The target was UPF0175 protein AF_0597, from Archaea: MGEGVYVRLWFPKDITKILGEKRLEEEAKLLVAIELYREGIVSLGKAAEIADLSIREFLYELRRRNVPLNYDLEELQKDIDVVGELL

The starting antibody Fv, with each chain numbered sequentially: VH: QVQLQQSGPRLVRPSQTLSLTCAISGDSVTNVRYAWSWIRQSPSRGLEWLGRTAYLGKWINKYAVSVESRITVNPDTSRNQFTLQLNSVTPEDTALYYCARTDLPWILSLYFDYWGQGTLVTVSS VL: QSALTQPASVSGSPGQSITISCTGTSSDIGEDSFVHWYQQHPDKAPKVLLYEDSERASGVSSRFSGSKSGNTASLTISGLQAEDQADYHCQSLNDKFRLVFGGGTKLTVL

Folding the sequences together gives this model.
Amino acid sequence: MGEGVYVRLWFPKDITKILGEKRLEEEAKLLVAIELYREGIVSLGKAAEIADLSIREFLYELRRRNVPLNYDLEELQKDIDVVGELL
Amino acid sequence: QVQLQQSGPRLVRPSQTLSLTCAISGDSVTNVRYAWSWIRQSPSRGLEWLGRTAYLGKWINKYAVSVESRITVNPDTSRNQFTLQLNSVTPEDTALYYCARTDLPWILSLYFDYWGQGTLVTVSS
Amino acid sequence: QSALTQPASVSGSPGQSITISCTGTSSDIGEDSFVHWYQQHPDKAPKVLLYEDSERASGVSSRFSGSKSGNTASLTISGLQAEDQADYHCQSLNDKFRLVFGGGTKLTVL
Repeated sequence: MGEGVYVRLWFPKDITKILGEKRLEEEAKLLVAIELYREGIVSLGKAAEIADLSIREFLYELRRRNVPLNYDLEELQKDIDVVGELL
Repeated sequence: QVQLQQSGPRLVRPSQTLSLTCAISGDSVTNVRYAWSWIRQSPSRGLEWLGRTAYLGKWINKYAVSVESRITVNPDTSRNQFTLQLNSVTPEDTALYYCARTDLPWILSLYFDYWGQGTLVTVSS
Repeated sequence: QSALTQPASVSGSPGQSITISCTGTSSDIGEDSFVHWYQQHPDKAPKVLLYEDSERASGVSSRFSGSKSGNTASLTISGLQAEDQADYHCQSLNDKFRLVFGGGTKLTVL
């Protein structure tokens, strides 16, 4: 099956009191996935996988944060089959 | 400023093909940022999206299930327009037809920011 | 019929507030979807009023507001004015990525 690694992140205790550890983990994974997608390091599908979200859920999070799809034609080729099915 | 100008016949006989044209000014039908749709409106059905075309390095089309066996939406890049072809029409296809544009980079936030003026098409003998 | 359900008509007096509802199935209006609203005056094309549940289009008065909870979106018009008399349509993108509209609501200002 797929291999993965765990990355340890430190946060001040008062932040974990506000959000809880589970929510903080989910937000950290989402924000990393979004940045990897924004930089073109991962495809839309891989970013959604990293965030533990469906494609539709991930697209929703992109919009809430004003992150557009990569519509440069060269970048779009990485996602053309997914975007073409959605359109 | 983007403008969508519609043209086409207002009366079509049953079993014929309904053809409408939407001419685009202030933008290009090949602009990868936008999709180009046809929508119709009738008292019994309200607004009903029929289909769209978009250029994403190739032409991608999607049609409403209700009409997918009869509809074609075609871009015309030389005239900067797109057309609706709806085959085998019946009186139930009588409606006010609109063309409209959608901004694609926000794929879940598809709404129609510019509309044509509307064309009332009557399907009758 | 229409995928999204709206009341057929709503009426109000000048100065009142009214709310128009738009309800879908979870497939048509889900937690990860947006609802948009259009205003349509007689003999005119629809014009986007609100997008993404609550964002006003350019030039739209702050008297128009929107919200969404569960599978229902709401358009609220406060301080009702005669020019608000129009048809109002909601629209979403369903879970099959197809655009769906409500049946429309005729607002009468008495």

All structures and effects described here came from computation, not experiment.

## Design 1

With S to Q at heavy position 109 and F to D at light position 34, predicted binding was worse than for the starting design, which remained the current lead. No reliable binding arrangement emerged. Light F34 had rested against target Y60 and R63, packing that a small carboxylate probably could not supply, although the heavy replacement may also have mattered.

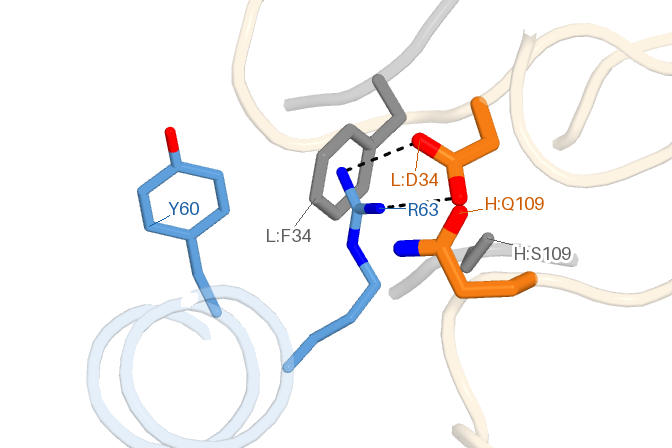
Light F to D at position 34 and heavy S to Q at 109, with old side chains gray, new ones orange and target Y60 and R63 blue. Dashes in these pictures mark polar contacts in a single prediction; the text counts only contacts that most of the models share.

## Design 2

Under L to Q at heavy position 56 and L to V at heavy position 104, the modelled interface weakened, and the antibody could not be placed with confidence. Both leucines had touched target L87, and heavy L56 also met target L76. Polar or shorter side chains may have covered these hydrophobic residues poorly.

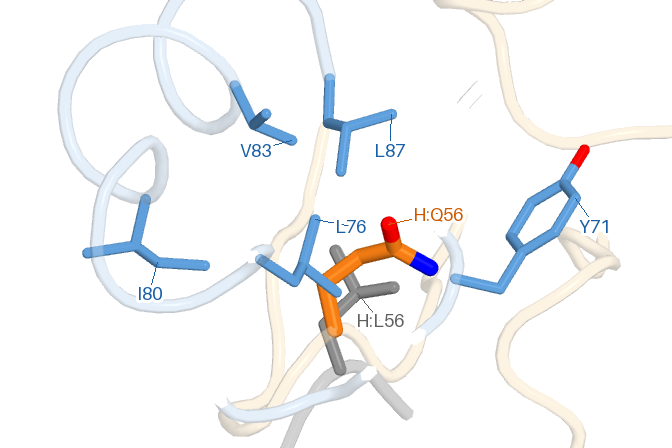
Heavy L to Q at position 56, near target L76 and L87.

## Design 3

Set against the current lead, L to I at heavy position 104 with F to Y at light position 34 gave about the same computed binding and was not kept. These conservative replacements preserved the packing: isoleucine on target L87, tyrosine on target Y60 and R63.

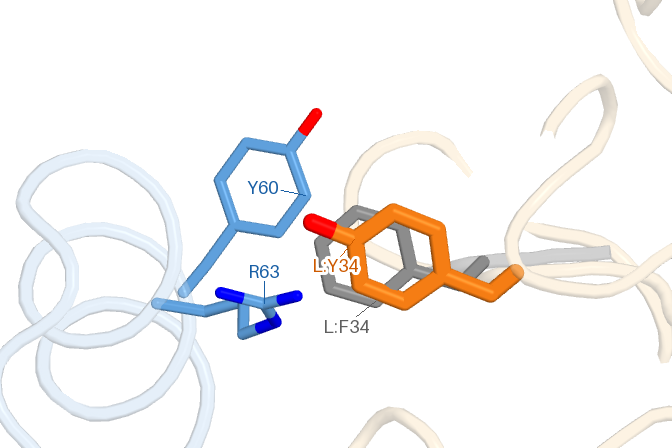
Light F to Y at position 34, with target Y60 and R63.

## Design 4

Once W to Y at heavy position 106 and E to D at light position 52 were introduced, the antibody became a tighter predicted binder and the current lead. The tyrosine, in CDR-H3, still covered target R63 and loop residues N66, V67 and P68, while the aspartate kept the salt bridge to R63. The smaller side chains perhaps let their neighbours settle closer, since heavy L104 gained a backbone hydrogen bond to target Y71 and heavy S109 a hydrogen bond to target R63.

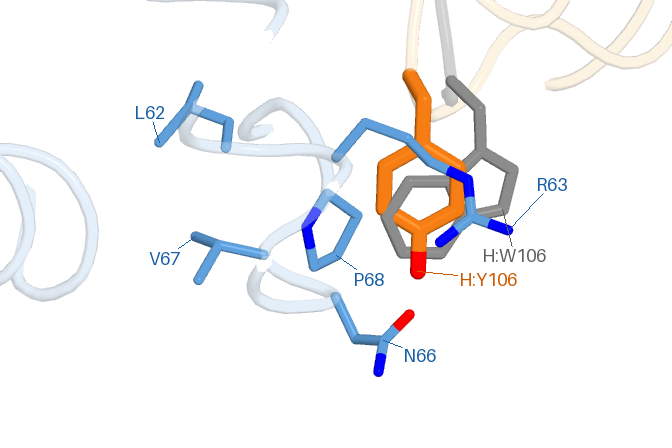
Heavy W to Y at position 106, with target R63, N66, V67 and P68.

## Design 5

K to R at heavy position 58 with S to N at light position 33 was predicted to be roughly equivalent to the current lead, which stood. The arginine gained packing on target I80 and a salt bridge to D81, but the asparagine lost serine's hydrogen bond to target R56. Gains and losses may have cancelled.

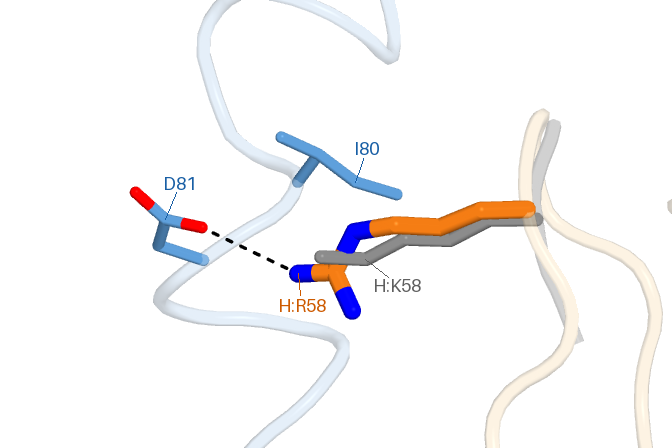
Heavy K to R at position 58, with target I80 and D81.

## Design 6

The variant with L to I at heavy position 104, Y to P at heavy position 106 and D to Y at light position 32 was expected to bind less avidly than the current lead. Proline gave up the aromatic packing on target R63 and N66 to P68, and adjacent heavy P105 lost its backbone hydrogen bond with target L69. This seemed the likeliest cause, as the other replacements retained their contacts.

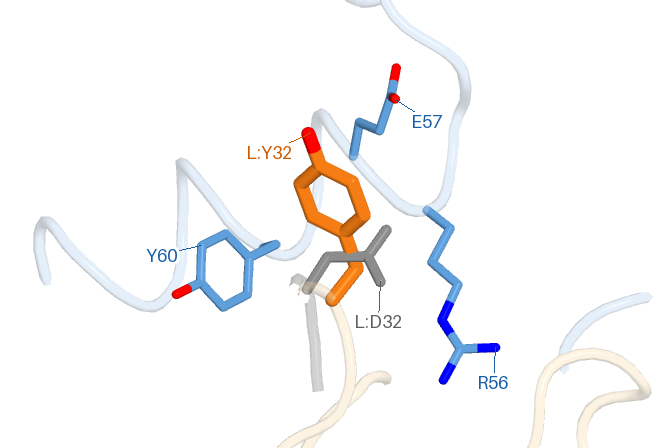
Light D to Y at position 32, with target R56, E57 and Y60.

## Design 7

With S to Y at heavy position 109, D to S at light position 32 and S to L at light position 33, the prediction was for far worse binding. The old residues had hydrogen-bonded to target R63 from the heavy chain and target R56 from the light. Those bonds may have been disrupted, but no dependable structure was available to show it.

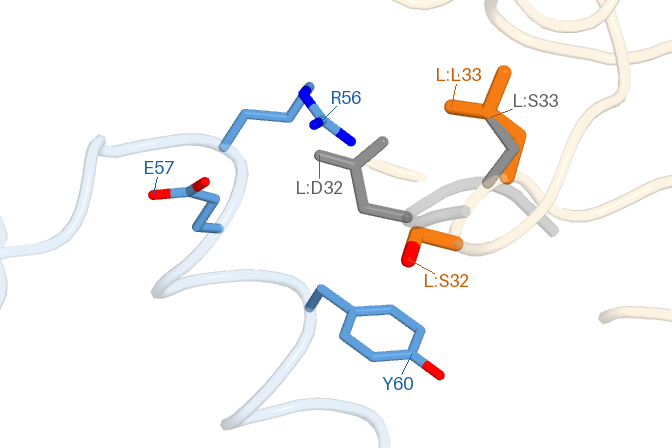
Light D to S at position 32 and S to L at 33, near target R56, E57 and Y60.

## Design 8

Under P to E at heavy position 105 alone, the computed interface grew stronger, and this design became the current lead. Glutamate kept the backbone hydrogen bond with target L69 and added packing on P68, although heavy S109 lost its bond to target R63. No salt bridge appeared, suggesting a benefit from packing or backbone freedom more than from charge.

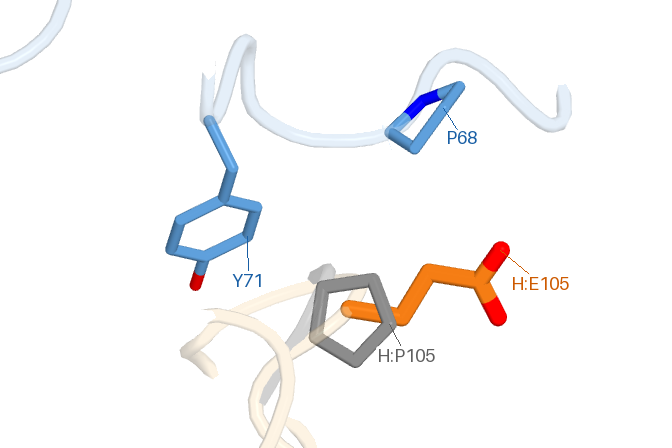
Heavy P to E at position 105, with target P68 and Y71.

## Design 9

G to L at heavy position 57 with D to S at light position 95 proved superior to the current lead in predicted binding, and both were carried forward. Where glycine had offered almost nothing, the CDR-H2 leucine lay against helical target residues L76 and Q77, and neighbouring heavy K58 gained a salt bridge to target D81. Light position 95 stayed peripheral, making the leucine the likelier, though unproven, contributor.

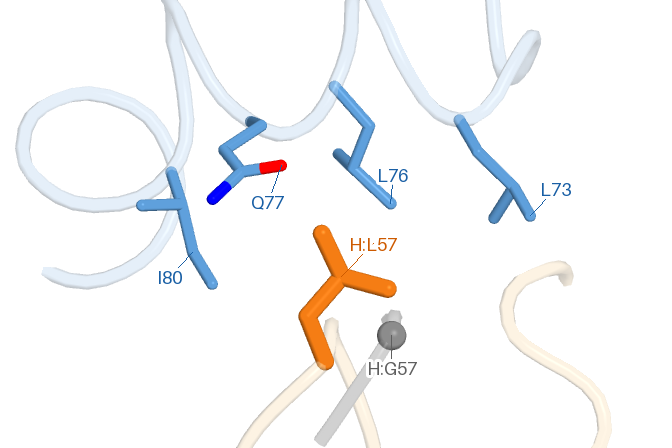
Heavy G to L at position 57, with target L76, Q77 and I80.

## Design 10

Once V to T at heavy position 32, R to L at heavy position 33 and R to L at light position 98 were introduced, the antibody became a weaker predicted binder. Valine had packed against target Y71 and L76, whereas the similarly sized but polar threonine only grazed Y71. Heavy position 33 still touched target Y71, and light position 98 had no lasting contact either way.

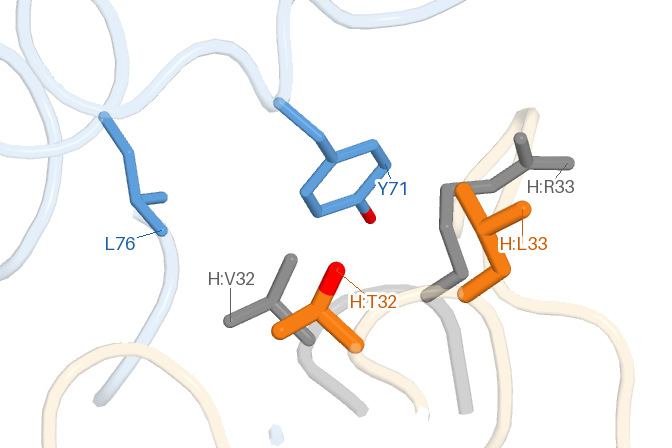
Heavy V to T at position 32 and R to L at 33, with target Y71 and L76.

## Design 11

V to T at heavy position 32 with E to K at light position 55 was computed to be weaker than the current lead. Threonine again lost valine's packing, while lysine brought a positive charge near target R63. Either could have been costly.

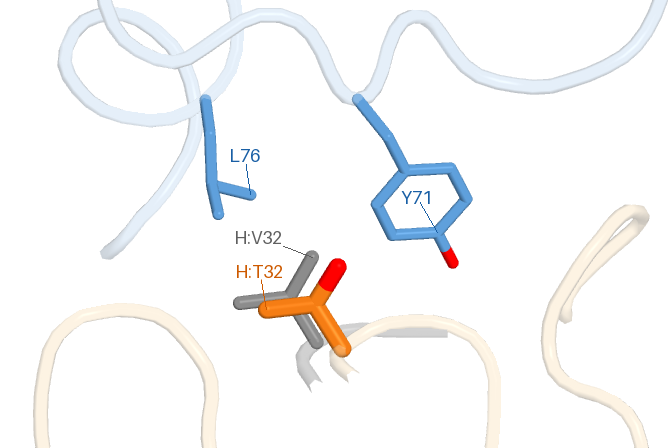
Heavy V to T at position 32, with target Y71 and L76.

## Design 12

The variant with D to Y at light position 32 and D to E at light position 52 was expected to bind less tightly. Glutamate maintained the salt bridge to target R63, but tyrosine forfeited the one light D32 had been making with target R56, and light S33 lost its hydrogen bond there too. An aromatic ring was probably a poorer partner for that arginine.

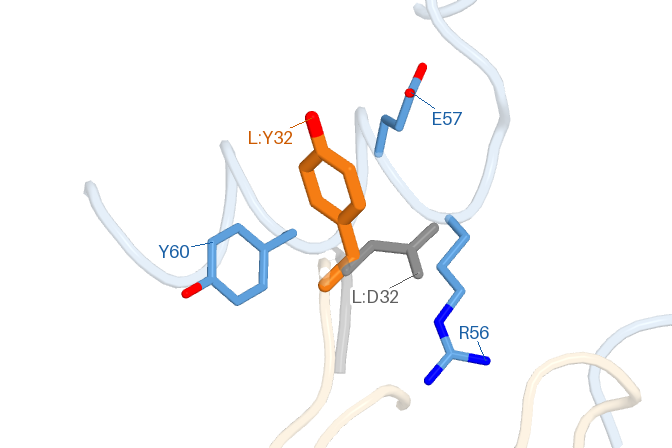
Light D to Y at position 32, beside target R56, E57 and Y60.

## Design 13

With V to T at heavy position 32, E to K at light position 55 and R to L at light position 98, predicted binding was worse. The diminished packing and the like charges at target R63 recurred. Every design with this threonine also lost the salt bridge from heavy K58 to target D81, which cast suspicion on the replacement without isolating it.

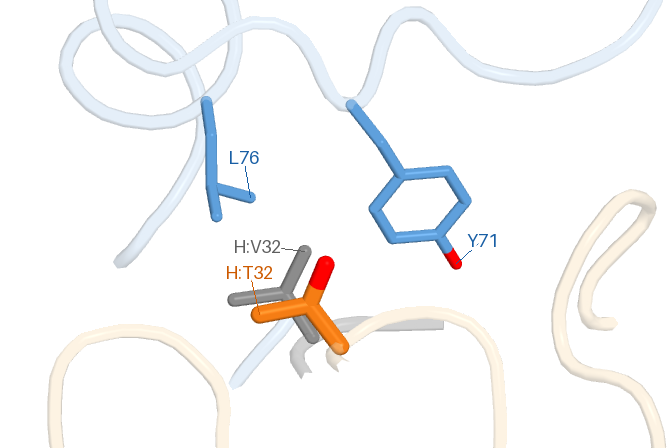
Heavy V to T at position 32, near target Y71 and L76.

## Design 14

Under N to K at position 31, W to Q at position 59 and I to L at position 107, all heavy, the modelled interface strengthened, making this the current lead. Of these, only position 107 steadily touched the target, at L59, L69, V83 and L87 both before and after. Leucine may have fitted that hydrophobic cluster better, but contacts elsewhere were both gained and lost, leaving the improvement unexplained.

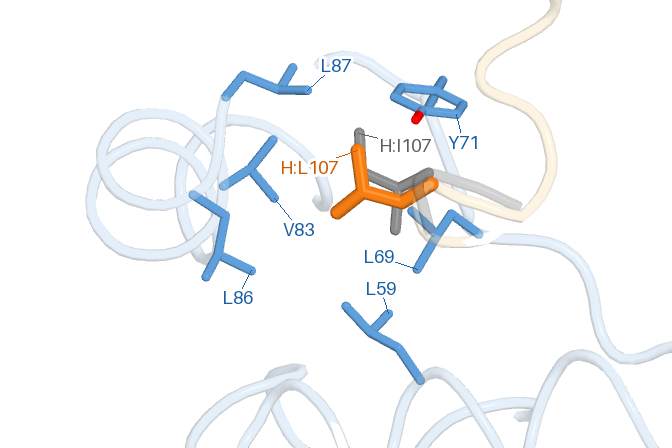
Heavy I to L at position 107, among target L59, L69, V83 and L87.

## Design 15

Compared with the current lead, L to G at position 56, L to I at position 104 and L to W at position 107, all heavy, gave far inferior computed binding. Glycine abandoned the packing on target Y71 and L76, isoleucine lost the backbone hydrogen bond to Y71, and neither isoleucine nor tryptophan packed on target L87. Since this isoleucine had kept its contacts in earlier designs, tryptophan's bulk or the missing leucine at heavy position 56 may have displaced it.

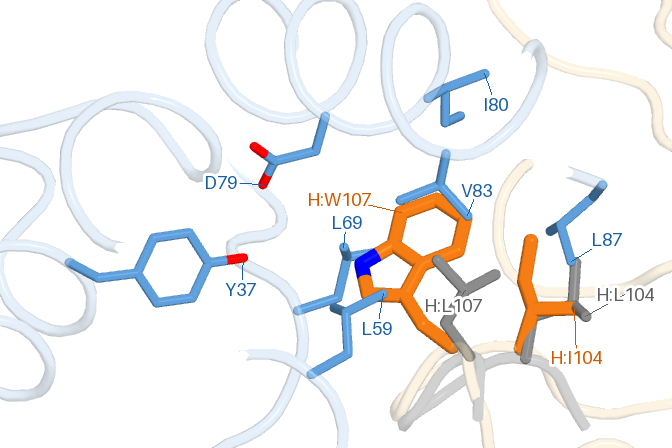
Heavy L to W at position 107 and L to I at 104, with target L59, L69, V83 and L87.

## Design 16

Once L to Q at heavy position 108, F to Y at light position 34 and L to E at light position 93 were introduced, predicted binding became much weaker. Glutamate gained a salt bridge to target R56, but light D32 and S33 lost their hydrogen bonds to it. Glutamine still lay against target R56, L59 and Y60, where burying a polar amide in place of leucine may have carried a penalty.

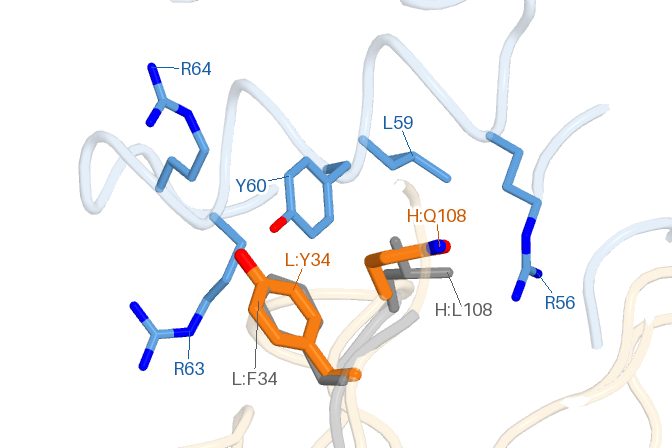
Heavy L to Q at position 108 and light F to Y at 34, with target R56, L59, Y60 and R63.

## Design 17

Y to W at heavy position 106 with D to E at light position 52 was predicted to be weaker than the current lead. Both restored residues kept their partners, but hydrogen bonds from heavy E105 to target L69 and from light S33 to target R56 disappeared. As in design 4, the smaller pair seemed to suit the surrounding bonds better.

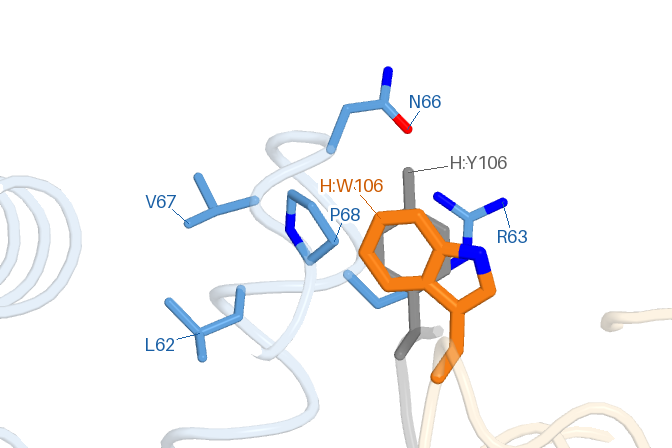
Heavy Y to W at position 106, with target R63, N66, V67 and P68.

## The final design and its lessons

Design 14 was the best overall, combining the replacements from designs 4, 8, 9 and 14. It was predicted to bind far better than the start, with moderate confidence in the modelled interface.

Its sequence: VH: QVQLQQSGPRLVRPSQTLSLTCAISGDSVTKVRYAWSWIRQSPSRGLEWLGRTAYLLKQINKYAVSVESRITVNPDTSRNQFTLQLNSVTPEDTALYYCARTDLEYLLSLYFDYWGQGTLVTVSS VL: QSALTQPASVSGSPGQSITISCTGTSSDIGEDSFVHWYQQHPDKAPKVLLYDDSERASGVSSRFSGSKSGNTASLTISGLQAEDQADYHCQSLNSKFRLVFGGGTKLTVL

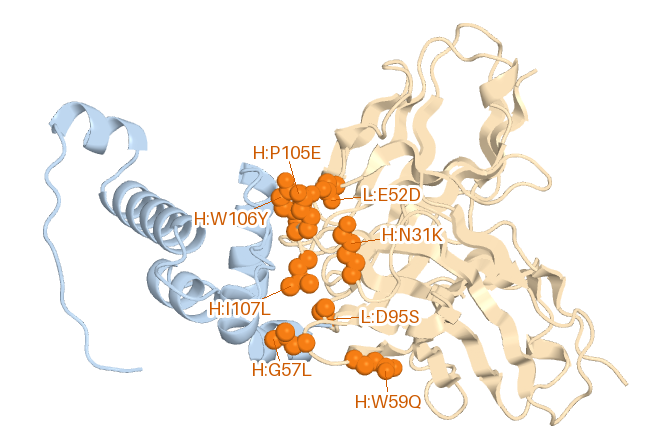
The final complex, with the target pale blue, the antibody pale orange and side chains that differ from the start as orange spheres.

The predictions favored a largely hydrophobic CDR-H3 core: heavy L107 among target L59, L69, V83 and L87, flanked by heavy L104 and L108. Along the target loop, they favored heavy Y106 over N66 to P68 and heavy E105 paired by its backbone with target L69. Only that glutamate was tested alone. Aliphatic side chains at heavy positions 32, 56 and 57 extended the packing across target Y71, L76, Q77 and I80.

On the light chain, the favored pattern was aspartate at positions 32 and 52, facing target R56 and R63, with hydrogen bonds to R56 from light S33 and nearby backbone, and an aromatic ring at light position 34 against target Y60.

Though drawn from combined replacements, the predictions argued against polar residues at heavy positions 32, 56 and 108, glycine at heavy 56, proline at heavy 106, tryptophan at heavy 107, and positive charge near target R63. They gave no support to gaining a salt bridge at the expense of the hydrogen bonds around target R56.